The starting design is a 121-residue nanobody directed at the energy transducer TonB from Parashewanella hymeniacidonis.

Target sequence: MPINAAGKFNQYWITEKDQQNTILTLKQRNLLQKHSVKVVATYLVDSNGNVYDVKITESNGEGLFAEKVKLSLQRRVYKPAKTNPNRQPVYNRSQAEFAINKK

Starting nanobody: QVQLQESGGGLVQAGGSLRLSCAASRSFFRLVSRNWYRQPPGMQRELVATIHDDDSTEYADSVKGRFTISRDRARNTVYLQMNSLKPEDTGVYYCNALVQIGSSFRFEEYWGQGTQVTVSS

Co-folded model of the target and the binder:
Amino acid sequence: MPINAAGKFNQYWITEKDQQNTILTLKQRNLLQKHSVKVVATYLVDSNGNVYDVKITESNGEGLFAEKVKLSLQRRVYKPAKTNPNRQPVYNRSQAEFAINKK
Amino acid sequence: QVQLQESGGGLVQAGGSLRLSCAASRSFFRLVSRNWYRQPPGMQRELVATIHDDDSTEYADSVKGRFTISRDRARNTVYLQMNSLKPEDTGVYYCNALVQIGSSFRFEEYWGQGTQVTVSS
């Protein structure tokens, strides 16, 4: 039975593989010119370290960044931390922020 | 610090062509895209064309089929070939580069000074 990591996610799972696609569409860039975008998601890490059940729970991105965050999380692979020998499945909550810094 | 410099602007009759160049003083680390914007008189700056680091391209609907963005990686230069020019293409054209900061979803822009394009009827 999966448990909530309760802010201790790194005691259960460690990132093994993380791929990020940084190509931005015209619509995404136009939005980032106006304001930064925050996307909050929840997801399950199963006993094999794979990500399931990705849900976007908050976003100010007008839906433009949800797929990018969802795909990034779906492609992520975890390995068990030393403090997690039993490969305990956990729910995690994460936040991605997209921004164009002004110079 | 990277510097961008546009050239190739000028006065041209409707139906004519111009080729804009944008030279960068060095290559960019973690480049996302090289871009052209334009600002028509009395209007907001608008994105015209993009070439991504993988050479894929995107264009604003108003210029599709008439404008072509291309790149010379050895010279750190991008071009905007503008054909079948119309008076409404008149404006200041700016080149821009978008780079990733670190391994995050934060980005930084670099802007040129702009070059005037005037299309007369």

All structures and binding outcomes here are computed, not measured. Residues are numbered sequentially along each chain, without an antibody numbering scheme.

The nanobody's CDR3 loop runs alongside a target strand, with Phe105 and Phe107 forming backbone hydrogen bonds to target Ala99, and Arg106 forming a salt bridge to target Glu97. On a target helix, Arg29 forms hydrogen bonds with binder Ser33, Asn35 and Thr50, while Leu26 lies against binder Leu47 and Glu58. Binder Val32 and His52 rest on a target loop, at Thr22 and Ile23 respectively. Each round modifies the best design so far, called the parent.

## Round 1: Ser103 to Asp, Arg106 to Lys

In CDR3, Ser103, which grazes target Gln20, becomes Asp, and Arg106, paired with target Glu97, becomes Lys. The prediction is essentially no change from the parent, which is retained. Lys106 keeps the salt bridge and lies against target Ala99, while Asp103 stays peripheral. Preserving the charge pair probably explains the tolerance, and new polar contacts from binder Tyr37, Asn96 and Glu109 to target Arg29 bring no evident gain.

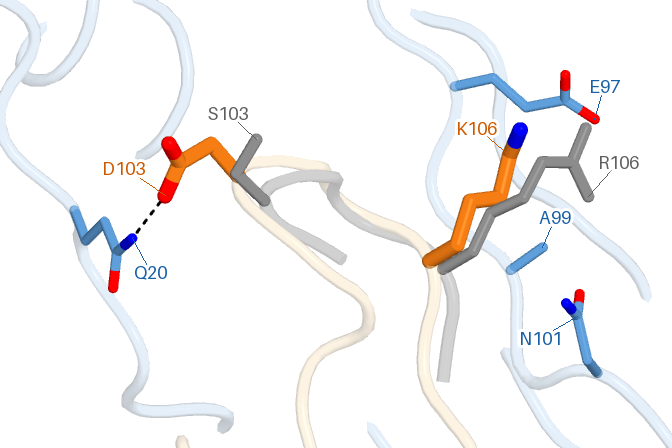
Ser103 to Asp and Arg106 to Lys, with old side chains gray, new ones orange, and target Gln20, Glu97, Ala99 and Asn101 blue. In every panel, a dashed line is a polar contact in that particular model; the text follows the consensus of the predictions, so the two can differ.

## Round 2: Ser104 to Gly, Phe105 to Trp

Binder Ser104, which brushes target Gln20, becomes Gly, and Phe105, which rests on target Gln20, Ala96 and Phe98, becomes Trp. The pair is predicted to make a tighter binder, and both swaps are carried forward.

Trp105 keeps the old contacts and extends to target Thr22, Lys68 and Ser72, while the Gly104 backbone hydrogen-bonds to target Gln20. The larger indole ring plausibly bridges the target's strand, loop and helix, and glycine's flexibility may help seat it. This round cannot separate their contributions.

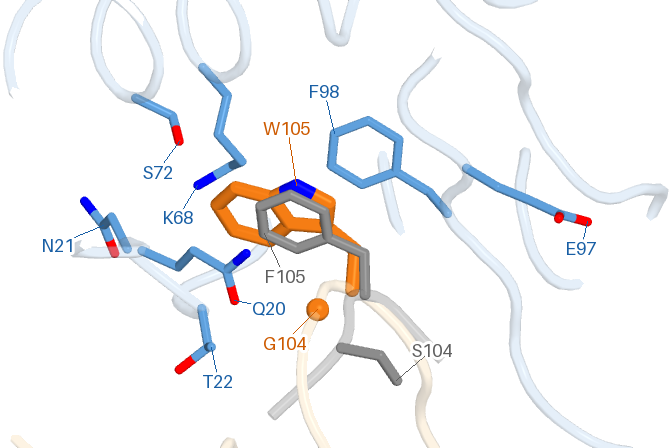
Ser104 to Gly and Phe105 to Trp, near target Gln20, Thr22, Lys68, Ser72 and Phe98.

## Round 3: Val32 to Pro, Ser33 to Arg

In CDR1, Pro replaces Val32, which contacts target Thr22, and Arg replaces Ser33, which hydrogen-bonds to target Arg29. Predicted binding worsens sharply, and the parent stays. No reliable pose emerges, so the new contacts are unknown. Proline may distort the loop, or the new arginine may crowd and repel target Arg29.

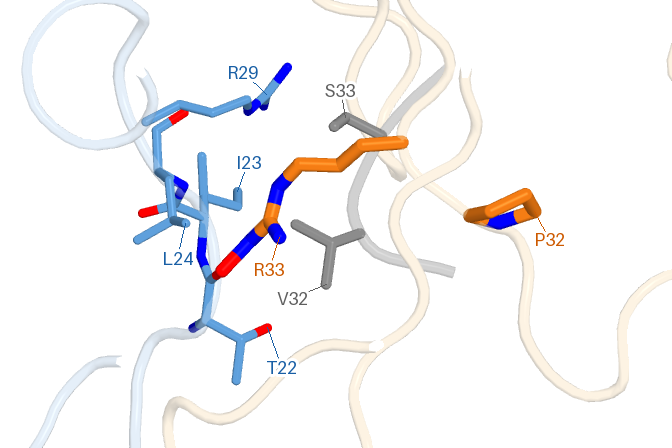
Val32 to Pro and Ser33 to Arg, with target Thr22, Ile23, Leu24 and Arg29.

## Round 4: Val32 to Gln, Leu98 to Ala

Binder Val32, on target Thr22, becomes Gln, and Leu98, which lies against target Arg29 and Ile100, becomes Ala. On this prediction, the swaps would weaken binding, and neither is kept. Gln32 hydrogen-bonds to target Arg29 and the Thr22 backbone, but Ala98 scarcely reaches Arg29 and loses Ile100. The lost nonpolar packing may outweigh the added hydrogen bonds.

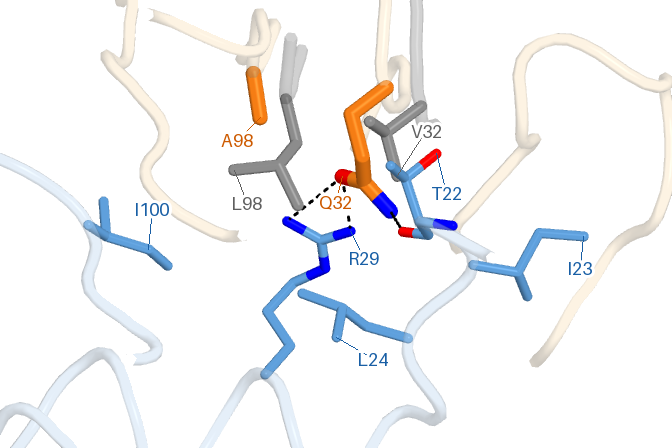
Val32 to Gln and Leu98 to Ala, with target Thr22, Leu24, Arg29 and Ile100.

## Round 5: Tyr110 to His

Binder Tyr110, in glancing contact with target Lys103, becomes His. The computed result is level with the parent, so Tyr stays. His110 makes no lasting target contact, which suggests that this end of CDR3 contributes little.

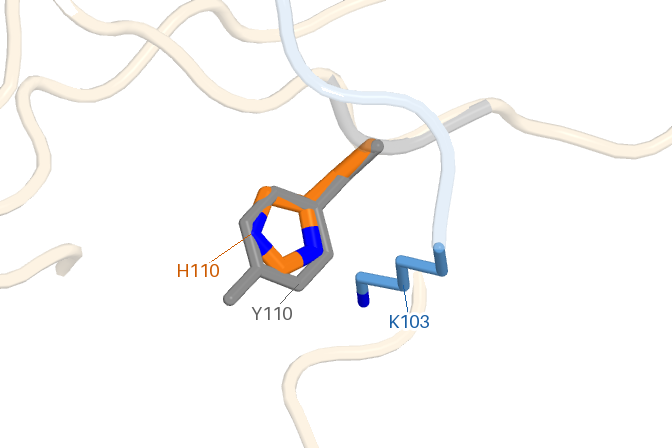
Tyr110 to His, with target Lys103.

## Round 6: Phe107 to Asn

Asn replaces binder Phe107, which sits against target Thr22, Leu24 and Ile100 and pairs its backbone with target Ala99 and Asn101. The swap is expected to make a far looser binder and is dropped. The complex cannot be modelled with confidence. A small polar amide is probably a poor substitute for a ring covering this largely nonpolar patch.

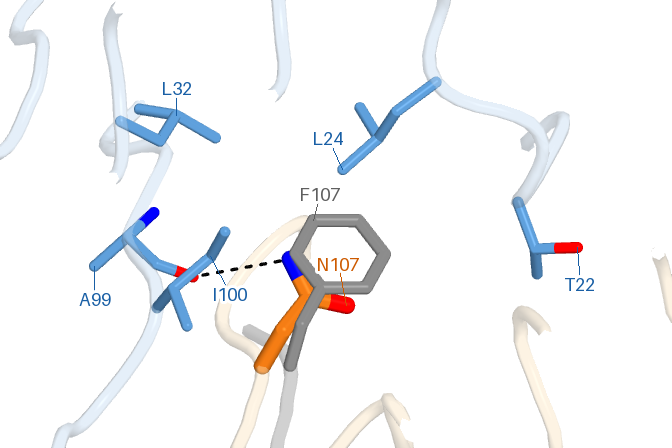
Phe107 to Asn, with target Thr22, Leu24, Leu32, Ala99 and Ile100.

## Round 7: Tyr59 to Leu

In CDR2, Tyr59, which only skims target Leu26, becomes Leu. Modelled binding holds, and the parent is unchanged. Leu59 is just as marginal a contact, so the position appears too peripheral for this swap to matter.

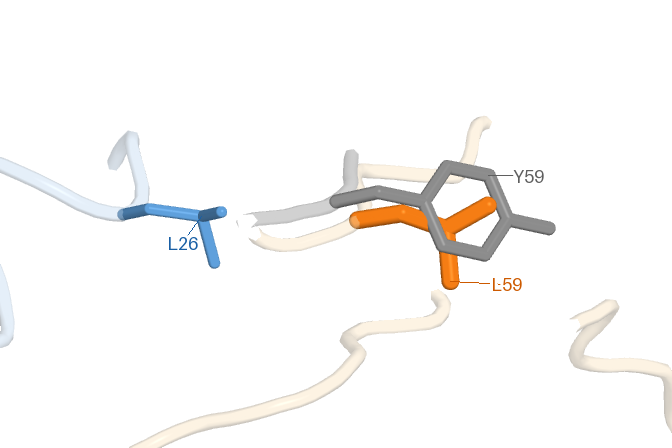
Tyr59 to Leu, with target Leu26.

## Round 8: Thr50 to Met

Binder Thr50, which in the current parent only brushes target Arg29, becomes Met. On this prediction, binding would be stronger, and Met50 joins the parent. It lies against target Thr25, Leu26 and Arg29, and elsewhere binder Arg106 gains a hydrogen bond to target Asn101. That bond also appears in rounds 4 and 7 without an improvement. The likelier explanation is that the long, flexible, uncharged methionine fills space at the start of the helix that threonine cannot reach.

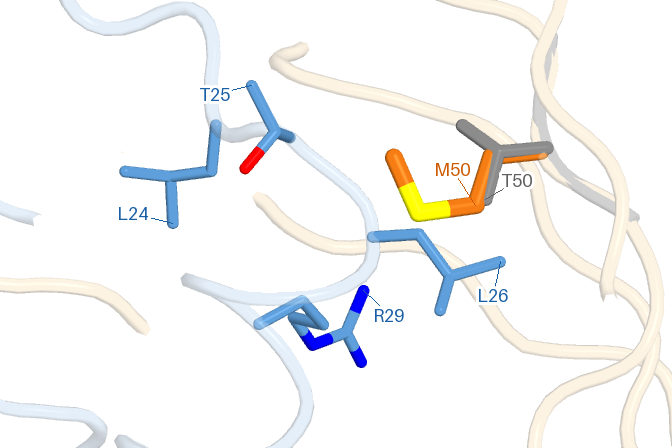
Thr50 to Met, with target Leu24, Thr25, Leu26 and Arg29.

## Round 9: Leu98 to Phe

Binder Leu98, against target Arg29 and Ile100, becomes Phe. The prediction shows no clear change from the parent, which keeps Leu. Phe98 retains both contacts and adds target Leu24, while binder Arg106 loses its bond to target Asn101. The site seems to accept either bulky hydrophobic residue.

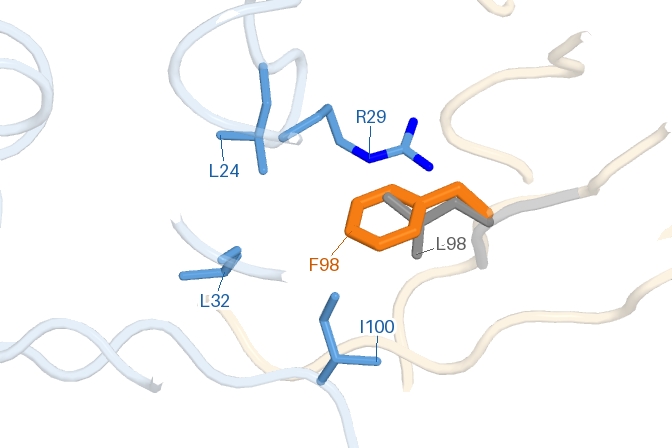
Leu98 to Phe, with target Leu24, Arg29, Leu32 and Ile100.

## Round 10: Leu98 to Phe, Ile101 to Thr

Leu98 to Phe returns, together with Thr in place of binder Ile101, which rests on target Asn101. The modelled binder is neither tighter nor looser, and the parent stands. Phe98 again reaches target Leu24, and Thr101 hydrogen-bonds to target Asn101. Trading packing for a hydrogen bond at this polar residue appears to be an even exchange.

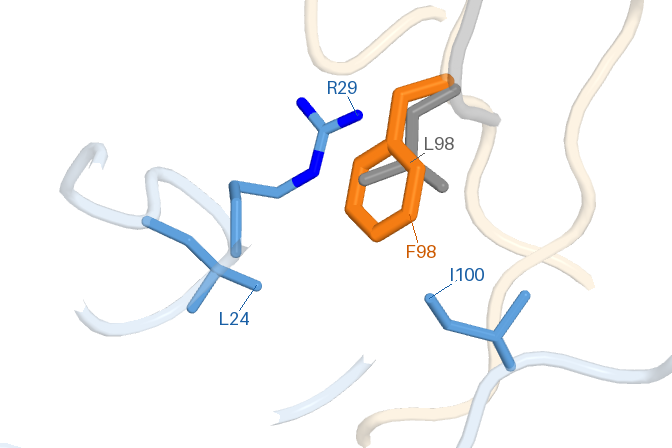
Leu98 to Phe, with target Leu24, Arg29 and Ile100.

## Round 11: Swaps at 50, 52, 104 and 106

The binder swaps are Met50 to Thr, His52 to Asn, Gly104 to Thr and Arg106 to Leu. In the parent, Met50 covers target Thr25, Leu26 and Arg29, His52 meets Ile23, Gly104 bonds to Gln20, and Arg106 engages Glu97 and Asn101. Predicted binding worsens greatly, and all four are discarded.

Thr50 and Thr104 make only faint contact. Leu106 touches target Ala99 but forms no salt bridge, while Asn52 still meets target Ile23. Losing Met50 probably contributes, given round 8, but the other shares are unresolved.

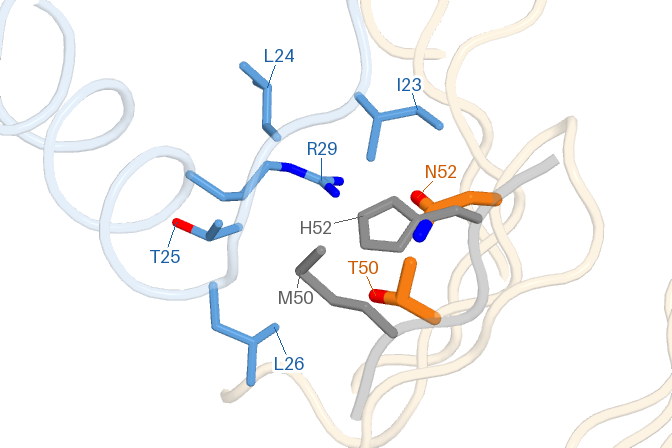
Met50 to Thr and His52 to Asn, with target Ile23, Thr25, Leu26 and Arg29.

## Round 12: Swaps at 50, 100, 103 and 105

This round combines Met50 to Thr, Gln100 to Leu, Ser103 to Leu and Trp105 to Phe. Binder Met50 and Trp105 both pack broadly, whereas Gln100 contacts target Thr22 and Ser103 grazes target Gln20. On this prediction, binding would be much weaker, so the parent remains.

The leucines roughly reproduce the old contacts. Thr50, however, merely skims target Leu26, and Phe105 packs only against target Phe98, although its backbone bond survives. Shrinking the side chains at 50 and 105 is the likeliest cause.

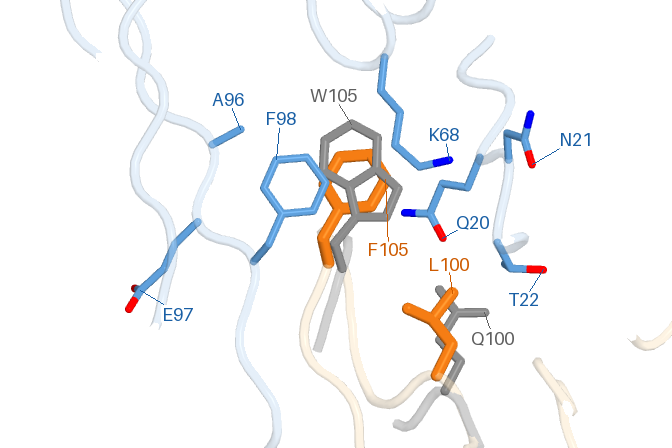
Trp105 to Phe and Gln100 to Leu, with target Gln20, Thr22, Lys68, Ala96 and Phe98.

## Round 13: Ile101 to Thr, Gly104 to Asn

Binder Ile101, on target Asn101, becomes Thr, and Gly104, whose backbone bonds to target Gln20, becomes Asn. The result is a predicted regression from the parent and is not adopted. Both new residues hydrogen-bond to those same partners, so their contacts do not explain the decline, though binder Gln100 loses target Thr22. Since Thr101 is tolerated in round 10, the loop may depend on glycine's backbone freedom.

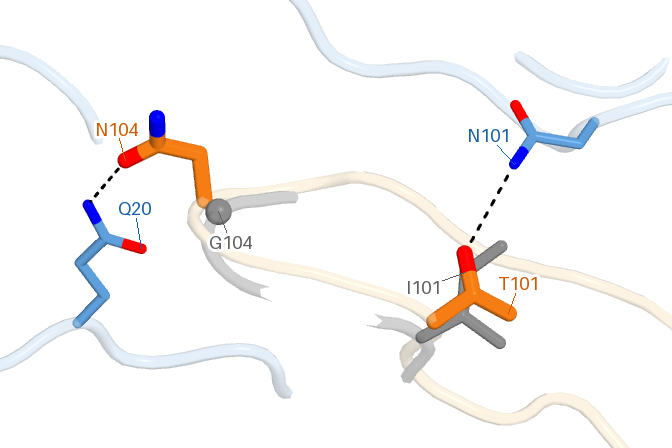
Ile101 to Thr and Gly104 to Asn, with target Gln20 and Asn101.

## Round 14: Met50 to Arg

Binder Met50, lying across target Thr25, Leu26 and Arg29, becomes Arg. The swap is predicted to make a far looser binder, and Met is retained. Arg50 hydrogen-bonds to the backbone of target Leu24 but brings a positive charge close to target Arg29. Binder Tyr37 also loses its bonds to target Arg29 and Gln33. Repulsion probably disturbs this polar network, suggesting that length alone is not enough here.

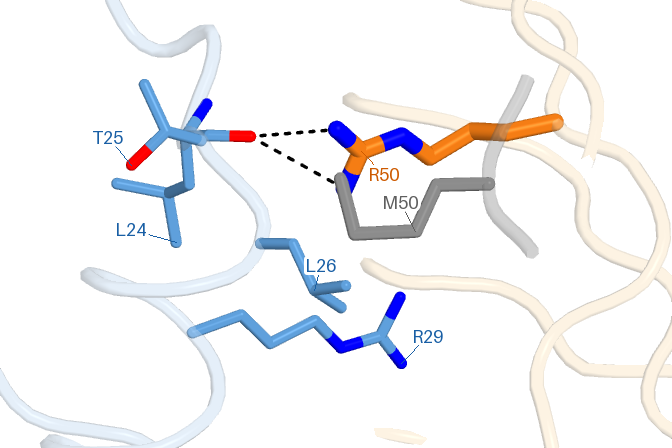
Met50 to Arg, with target Leu24, Thr25, Leu26 and Arg29.

## Round 15: Gly104 to Thr, Trp105 to Phe

Binder Gly104, bonded to target Gln20, becomes Thr, and Trp105, which spans the target's strand, loop and helix, becomes Phe. Computed binding worsens, and the parent is kept. Thr104 lacks the hydrogen bond. Phe105 holds target Gln20, Ala96 and Phe98 but gives up Thr22, Lys68, Val69, Ser72 and a bond to the Asn21 backbone. This mirrors round 2 and suggests that the Gly and Trp pair fits better, again without isolating either.

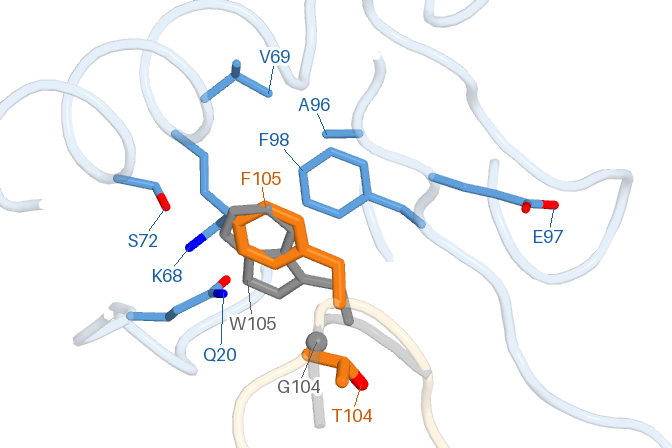
Gly104 to Thr and Trp105 to Phe, with target Gln20, Lys68, Val69, Ser72 and Phe98.

## Round 16: Swaps at 52, 53, 98 and 106

The binder swaps are His52 to Asn, Asp53 to Ser, Leu98 to Phe and Arg106 to Gln. Beforehand, His52 contacts target Ile23, Asp53 has no stable partner, Leu98 meets target Arg29 and Ile100, and Arg106 engages target Glu97 and Asn101. On this prediction, the combination would strengthen binding, and all four are kept.

Asn52 stays on target Ile23, joined by binder Asp54 and, lightly, Ser53. Phe98 adds target Leu24, while Gln106 gives up the salt bridge and binder Phe107 loses target Ile100. A closer fit along the target loop may outweigh those losses. No single swap can be credited, and Phe98 alone is neutral in round 9.

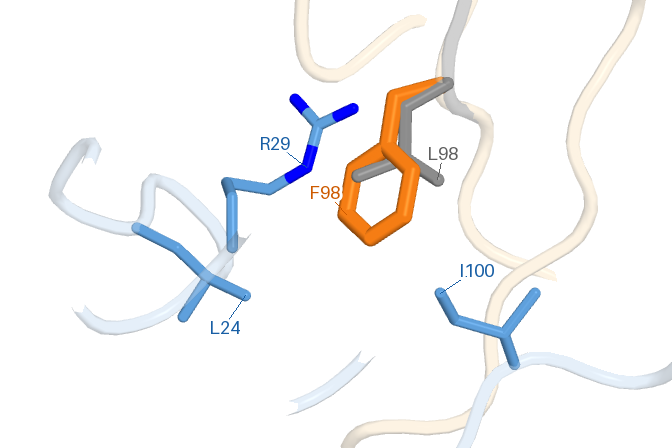
Leu98 to Phe, beside target Leu24, Arg29 and Ile100.

## The final design and what the target favors

The round 16 design is the best overall, with a confidently modelled interface and far better predicted binding than the start. It carries Met50, Asn52, Ser53, Phe98, Gly104, Trp105 and Gln106.

Final nanobody: QVQLQESGGGLVQAGGSLRLSCAASRSFFRLVSRNWYRQPPGMQRELVAMINSDDSTEYADSVKGRFTISRDRARNTVYLQMNSLKPEDTGVYYCNAFVQIGSGWQFEEYWGQGTQVTVSS

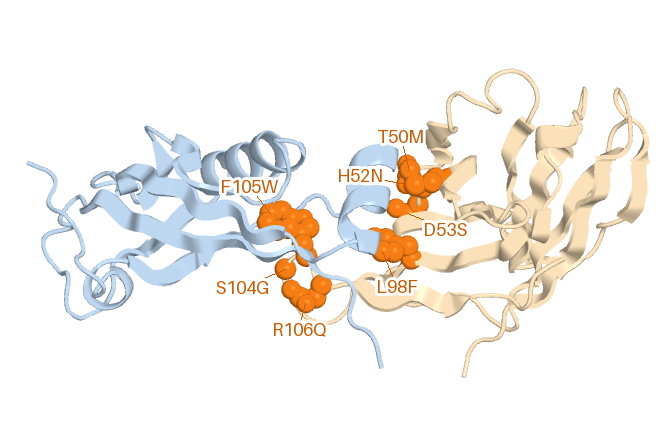
The final complex, with the target pale blue, the binder pale orange and side chains that differ from the start as orange spheres.

The predictions favor a CDR3 that pairs its backbone with target Ala99 and Asn101 and presents large aromatic side chains: Trp105, preceded by Gly104, and Phe107. Around target Arg29 they favor a long, uncharged residue at binder position 50 and a bulky hydrophobic one at 98. These sit alongside polar contacts from binder Ser33, Asn35, Tyr37, Asn96 and Glu109, most of them untested by swaps.

Binder positions 59, 101, 103 and 110 appear tolerant of the swaps tried, and the salt bridge from 106 is dispensable in the final combination. The predictions argue against added positive charge beside target Arg29 and a small polar residue at binder position 107. Less directly, since these swaps come only in combinations, they also disfavor alanine at 98, a smaller ring at 105 and replacing Gly104.